Interviewer: The target is a LuxR C-terminal-related transcriptional regulator from Desulfovibrionaceae, possibly just one domain of it: MRVIASELATNISELTLTSRGKEVFELALEGKTISEISKLLCISFSGVLRHREKMLEENACHSMNELIAKYYGLFSSSSETTHCTGN

The starting binder is a nanobody: QVQLVESGGGLVQAGGSLRLSCAASGRTDSINLMGWFRQAPGKEREFVAVVEWRDGITDYAHSVKGRFTISRDNAKNTVYLQMNSLKPEDTAVYYCAVEGYDDSGYAQLYWGQGTQVTVSS

Predicted complex (target, then binder):
């Protein structure tokens, strides 16, 4: 059972994200750590953390788990079939 | 599912020092970084300091550079914040944070309960 990464990425635009915030979120969805994102985007640890905090606030979330769940909820709402459920 | 226990907070006079500790337990085999945030009454929580768990690379908020030092003891899964030259504006609840992977493979930030630091003039 696989969810294709490109299908997940199509729903990112429905979150409230800055341009830089979108880049941070996309890397977070790939499983990148704050350190890895810092290196890939050439911004400090504190900059990555600030983007993560800002995206949580702007989307009324308390954690990246909640934001990711909101993102998957947008995906699930556009499809009646969920690939991750054990039907 | 990382549990964090902060300690070392308290009341100190301006110019004084405190050392905070935060021990992680539970799922600690995937810790990527640990750090400190703080929240003063009526203000948003703000970043203080972070240390990358494997490389020891650190970063600091501008307001604390030169006064605060973050360090780690990987064997004890513990991070420390040495706070010197404390000012009344450093008064806040200090929260430990840890980044680690969840079961789905995403890096998540987990929070401690906080420890009060009060700096009197």
């Amino acid at each position: 059972m696989r969810v294709i990464a490109s299908e997940l990425a199509t729903n990112i635009s429905e979150l409230t994200l800055t341009s830089r915030g979108k880049e941070v979120f996309e890397l977070a969805l790939e499983g990148k750590t704050i350190s890895e994102i810092s290196k890939l985007l050439c911004i400090s640890f504190s900059g990555v953390l600030r983007h993560r905090e800002k995206m949580l606030e702007e989307n009324a979330c308390h954690s990246m788990n909640e934001l990711i769940a909101k993102y998957y909820g947008l995906f699930s709402s556009s499809s009646e079939t969920t690939h991750c459920t054990g039907n | 599912q990382v549990q964090l226990v902060e300690s070392g907070g308290g009341l100190v006079q301006a110019g004084g020092s405190l050392r905070l500790s935060c021990a992680a337990s539970g799922r600690t085999d995937s810790i990527n970084l640990m750090g400190w945030f703080r929240q003063a009454p009526g203000k948003e929580r703000e970043f203080v300091a972070v240390v990358e768990w494997r490389d020891g690379i650190t970063d600091y908020a501008h307001s604390v550079k030169g006064r605060f030092t973050i360090s780690r003891d990987n064997a004890k899964n513990t991070v420390y914040l040495q706070m010197n030259s404390l000012k009344p504006e450093d008064t806040a609840v200090y929260y430990c944070a840890v980044e680690g992977y969840d079961d789905s493979g995403y890096a998540q930030l987990y929070w401690g309960q906080g420890t009060q630091v009060t700096v009197s003039s």

Numbering runs sequentially along each chain, not by an antibody scheme. Where do they meet?

Designer: On a largely helical surface. The binder's CDR1 lies against target Thr33 and Ile34, its CDR2 against Ser35 and Phe45, and its framework against Ser46 and Leu49. CDR3 reaches across target Leu29, Gly31, Arg52, Met64, Asn65 and Ile68. Every structure and binding verdict here comes from computation, with no experimental measurement behind it.

Interviewer: The opening round makes three binder substitutions: Glu52Asn in CDR2, with Ser104Gly and Ala107Ser in CDR3. What happens?

Designer: The variant ranks higher and becomes the running best. Binder Asn52 keeps the glutamate's hydrogen bond to target Ser35 and now packs against Phe45. Binder Ser107 makes a backbone hydrogen bond to target Arg52, which the alanine only grazed. Position 104 has no lasting contact either way. No single substitution can take the credit.

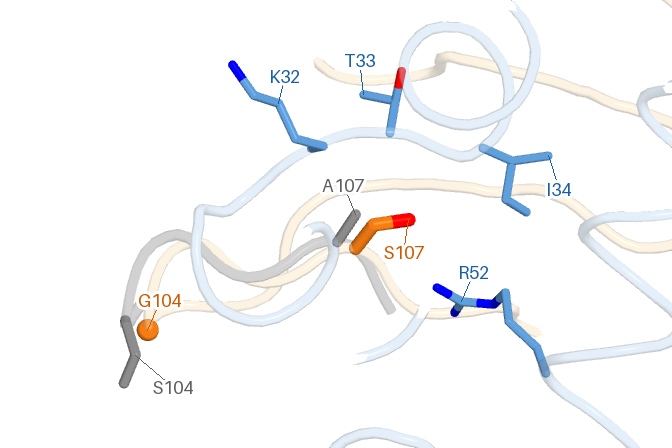
Ala107Ser and Ser104Gly with target Lys32, Thr33, Ile34 and Arg52; old side chains are gray, new ones orange and target residues blue. These views use one predicted model apiece and draw its polar contacts as dashes; only those that persist from model to model count as bonds in the text.

Interviewer: What about Asp59Ile, in CDR2?

Designer: It ranks far lower. In the running best, the aspartate rests on target Phe45 and hydrogen-bonds to Ser46 and to the backbone of both. Isoleucine's side chain cannot make such bonds, which may be why no reliable complex is predicted.

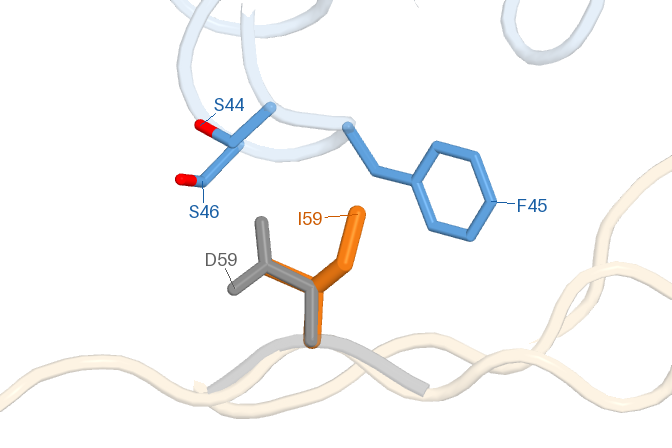
Asp59Ile laid onto the earlier design's pose, beside target Ser44, Phe45 and Ser46.

Interviewer: And Tyr106Ser, in CDR3?

Designer: Predicted binding is much weaker. The tyrosine packs against target Leu29 and Ile68 and hydrogen-bonds to Tyr72. Serine offers a hydroxyl but probably lacks the bulk and reach for either job, and the binder's placement becomes uncertain.

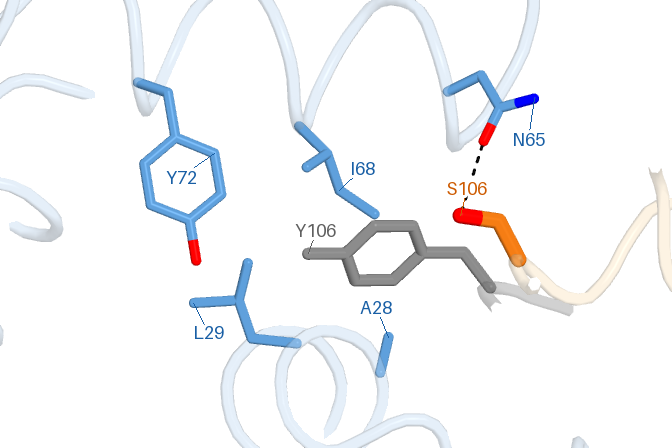
Tyr106Ser among target Ala28, Leu29, Asn65, Ile68 and Tyr72.

Interviewer: How does Ile57Ser in CDR2 fare, together with Asp102Gln and Leu109Trp in CDR3?

Designer: That set comes out far behind in the prediction. It alters binder Ile57, which packs on target Phe45, binder Asp102, which hydrogen-bonds to target Asn65, and binder Leu109, which touches target Leu49. Lost hydrophobic surface, lost charge or added bulk could each matter, but without a dependable pose I can't separate them.

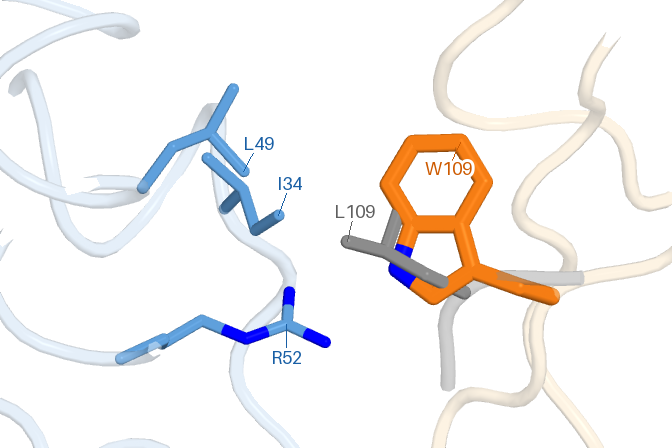
Leu109Trp near target Ile34, Leu49 and Arg52.

Interviewer: What do Asp102Glu and Ser107Ala do as a pair in CDR3?

Designer: They are expected to hurt badly, and no convincing pose emerges. The original residues hydrogen-bond to target Asn65 and Arg52, respectively. Alanine still has a backbone, and the starting binder docks with alanine there, so simple loss of a bonding group is an incomplete explanation.

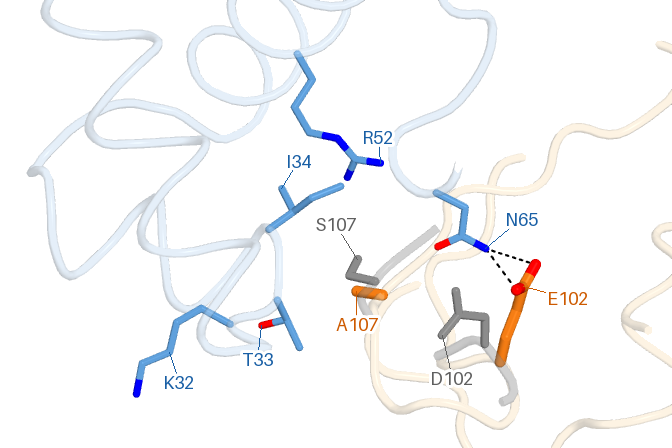
Ser107Ala and Asp102Glu with target Lys32, Thr33, Ile34, Arg52 and Asn65.

Interviewer: Suppose the binder gets Tyr106Phe.

Designer: It ranks lower, though it keeps a pose. The ring still packs against target Leu29 and Ile68, but without the hydroxyl the bond to Tyr72 goes. Binder Gln108 also loses a hydrogen bond to target Asn65. I infer that the ring does much of the work and the hydroxyl adds to it.

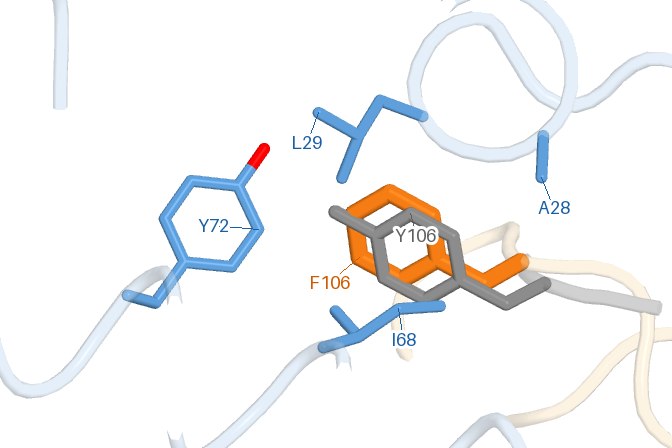
Tyr106Phe with target Ala28, Leu29, Ile68 and Tyr72.

Interviewer: How about Val50Asp, in CDR2?

Designer: Predicted binding is far weaker, with no trustworthy placement. The valine packs against target Phe45. A carboxylate there would probably have to shed water beside a hydrophobic ring, with little to compensate.

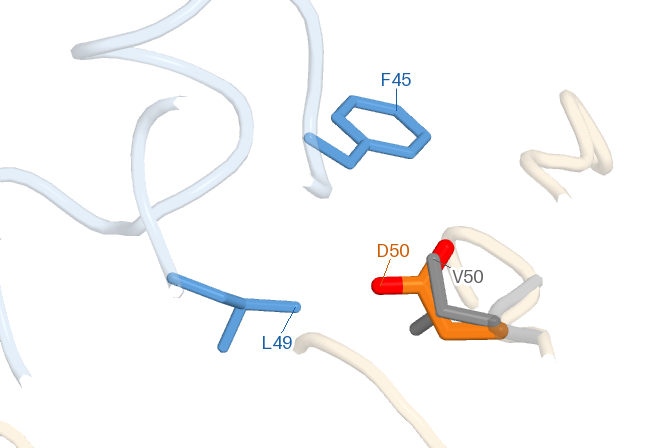
Val50Asp laid onto the earlier design's pose, near target Phe45 and Leu49.

Interviewer: And Asp59Leu, also in CDR2?

Designer: It falls far behind in the prediction. Like isoleucine, leucine yields no reliable complex. Either might pack against target Phe45, so the shared result suggests that the aspartate's hydrogen bonds to Ser46 and the adjoining backbone matter more than extra hydrophobic surface.

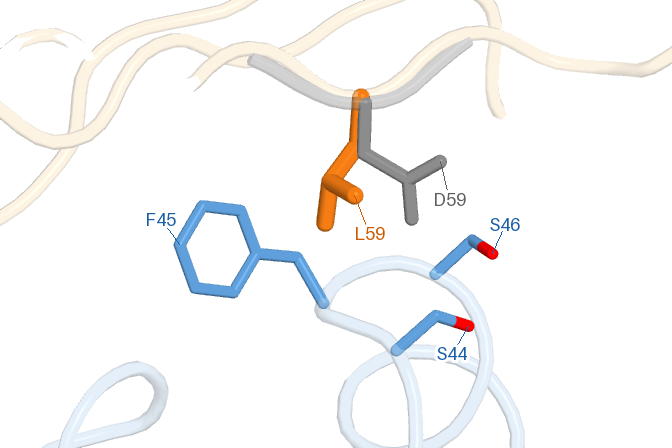
Asp59Leu laid onto the earlier design's pose, beside target Ser44, Phe45 and Ser46.

Interviewer: What does Asp102Glu do alone?

Designer: It ranks lower. The aspartate hydrogen-bonds to target Asn65, whereas the glutamate only brushes it. The charge is the same, so the extra methylene probably misplaces the carboxylate. The drop is smaller than with Ser107Ala included, suggesting that the alanine adds to the damage in that pair.

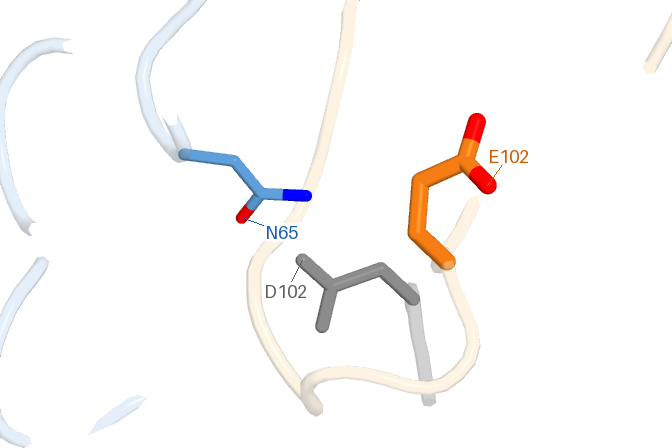
Asp102Glu next to target Asn65.

Interviewer: Now take Asp55Ala in CDR2, with Asp102Glu and Leu109Asn in CDR3.

Designer: The trio ranks far lower and has no settled pose. Binder Asp55 only skims target Lys39, while binder Leu109 packs on target Leu49, a partner less suited to polar asparagine. Asp102Glu alone costs less, so the other substitutions probably contribute, though their shares are unknown.

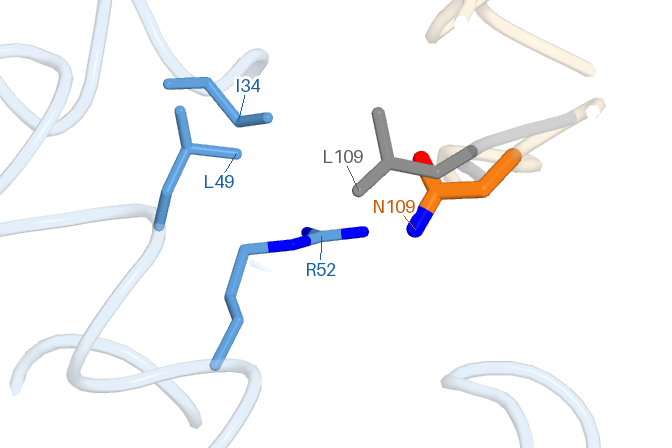
Leu109Asn laid onto the earlier design's pose, near target Ile34, Leu49 and Arg52.

Interviewer: What comes of Asn52Val in CDR2 with Tyr101Asp in CDR3?

Designer: Predicted binding is much weaker, and the docking is uncertain. Binder Asn52 hydrogen-bonds to target Ser35 and packs on Phe45. Binder Tyr101 bonds to the backbone of target Gly31 and rests on Thr33. Valine removes a polar group and aspartate swaps a ring for a negative charge, so either could be responsible.

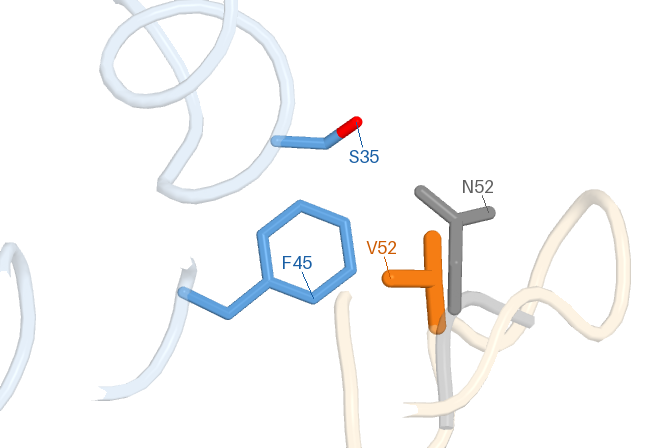
Asn52Val with target Ser35 and Phe45.

Interviewer: Where does Tyr106Ile land?

Designer: Far behind in the prediction, without a credible pose. Isoleucine is hydrophobic, like target Leu29 and Ile68, but it is shorter than tyrosine, branched and unable to hydrogen-bond to Tyr72. Taken with serine and phenylalanine, it suggests this spot needs a broad aromatic ring.

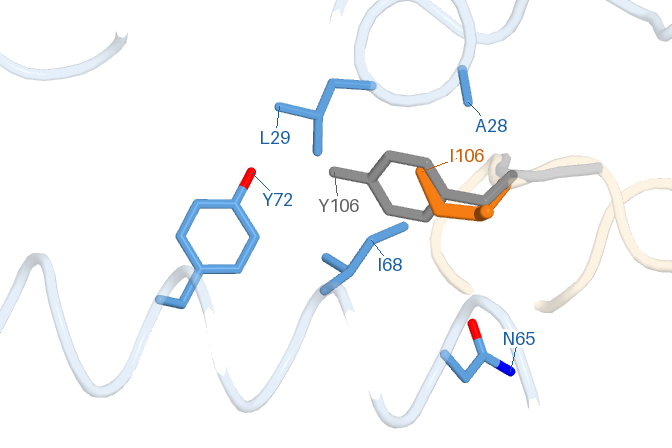
Tyr106Ile among target Ala28, Leu29, Asn65, Ile68 and Tyr72.

Interviewer: And its neighbor in CDR3, with Ser107Val?

Designer: That is expected to hurt severely, and no firm placement is found. The serine makes the backbone hydrogen bond to target Arg52. A branched, nonpolar side chain may crowd the site or shift the loop. Since alanine also seems unfavorable, both small size and polarity may count.

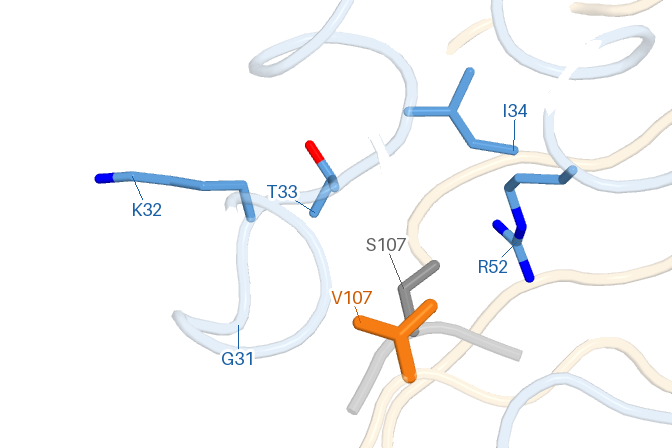
Ser107Val with target Gly31, Lys32, Thr33, Ile34 and Arg52.

Interviewer: What happens with Tyr101Lys, in CDR3?

Designer: It ranks higher and becomes the running best. The lysine keeps the hydrogen bond to the backbone of target Gly31 but gives up the packing on Thr33, and binder Asn52 loses its bond to target Ser35. Those contacts don't explain the gain. Positive charge might suit nearby target Glu36, though no salt bridge is predicted.

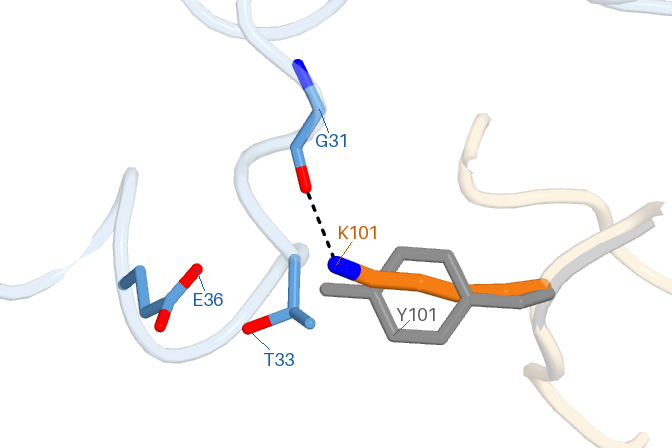
Tyr101Lys with target Gly31, Thr33 and Glu36.

Interviewer: How does Asn32Tyr do, in CDR1?

Designer: Predicted binding is stronger, so it joins the running best. Both residues pack against target Thr33. The larger ring may cover that threonine more fully, but that is an inference, since no new partner appears.

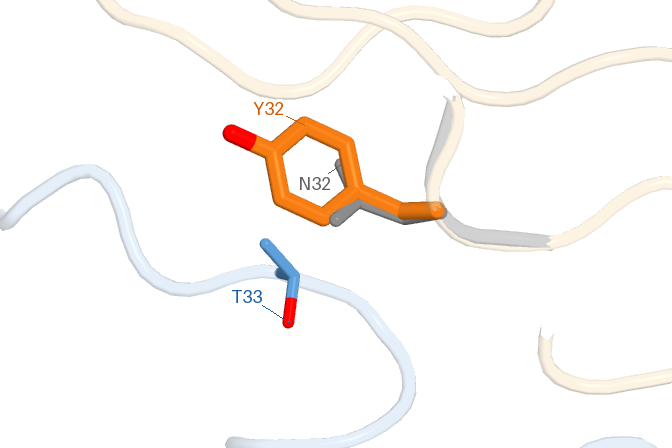
Asn32Tyr against target Thr33.

Interviewer: What about Glu99Arg with Ser107Arg, both in CDR3?

Designer: The pair ranks far lower, leaving no dependable pose. Binder Glu99 packs on target Thr33 and Ile34 and hydrogen-bonds to the Ile34 backbone, while binder Ser107 bonds to target Arg52. Long, positive side chains near that arginine could bring repulsion and crowding, though neither substitution is tested alone.

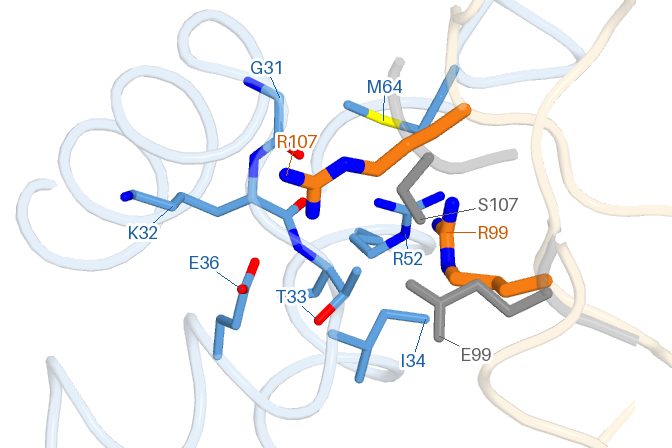
Ser107Arg and Glu99Arg laid onto the earlier design's pose, with target Gly31, Lys32, Thr33, Ile34, Glu36, Arg52 and Met64.

Interviewer: And Ile57Val in CDR2 with Ser107Tyr in CDR3?

Designer: They come out far behind in the prediction, which cannot place the binder reliably. Valine trims the side chain touching target Phe45, and tyrosine puts a large ring where serine meets target Arg52. Given the valine result at binder position 107, I suspect the tyrosine, but this round doesn't isolate it.

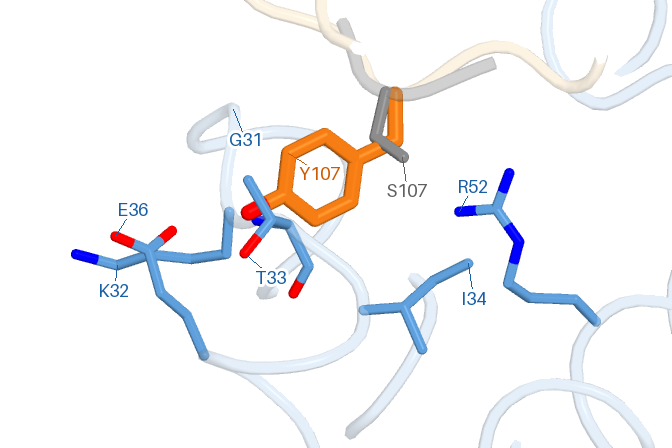
Ser107Tyr laid onto the earlier design's pose, with target Gly31, Lys32, Thr33, Ile34, Glu36 and Arg52.

Interviewer: What is the result of Arg54Ser in CDR2 with Gly100Gln in CDR3?

Designer: The pair is expected to help and is carried forward. Neither position touches the target consistently, before or after. Elsewhere, binder Val50 gains packing on target Leu49, and binder Ser107 adds a further hydrogen bond to target Arg52. The effect may be indirect, through loop shape, and cannot be assigned to either substitution.

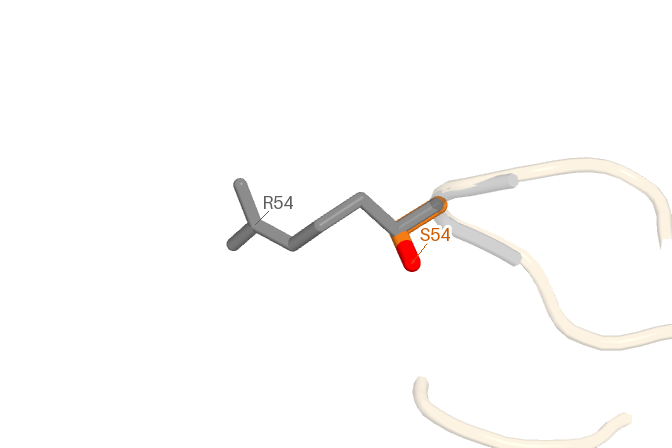
Arg54Ser, with no target residue close enough to be drawn.

Interviewer: Which design is best overall?

Designer: That one, carrying Asn32Tyr, Glu52Asn, Arg54Ser, Gly100Gln, Tyr101Lys, Ser104Gly and Ala107Ser. It ranks far higher than the start and its interface is confidently predicted, although real binding is unknown.

Its sequence is: QVQLVESGGGLVQAGGSLRLSCAASGRTDSIYLMGWFRQAPGKEREFVAVVNWSDGITDYAHSVKGRFTISRDNAKNTVYLQMNSLKPEDTAVYYCAVEQKDDGGYSQLYWGQGTQVTVSS

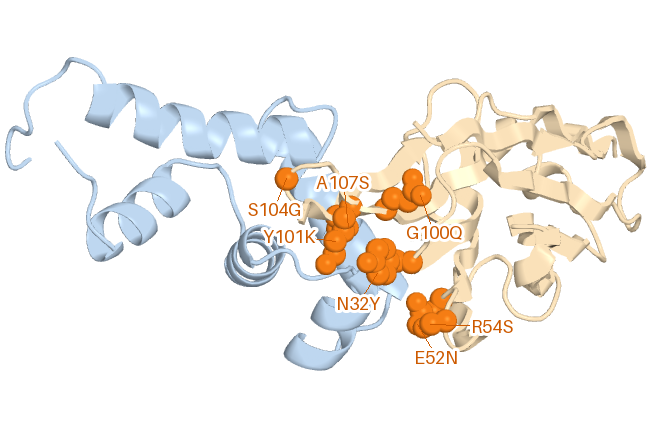
The whole final complex, with the target pale blue, the binder pale orange and side chains that differ from the start as orange spheres.

Interviewer: So what does this target want from a binder?

Designer: The predictions favor hydrophobic cover for target Phe45 and Leu49, supplied by binder Leu33, Phe37, Phe47, Val50 and Ile57. Beside that patch, they favor binder Asp59, hydrogen-bonding to target Ser46 and the neighboring backbone. Against target Leu29, Ile68 and Tyr72, they favor an aromatic ring at binder position 106, preferably tyrosine. Facing target Arg52, they favor small, polar serine at binder position 107.

Around target Gly31, Thr33 and Ile34, the preferred binder has Tyr32 and Lys101, and retains Glu99. Near target Asn65 it retains Gln108, and aspartate outranks glutamate at binder position 102, although that contact is not steady in the final model.

On the binder, the predictions argue against a negative charge at 50, hydrophobic replacements at 59, losing the ring at 106, and branching or bulk at 107.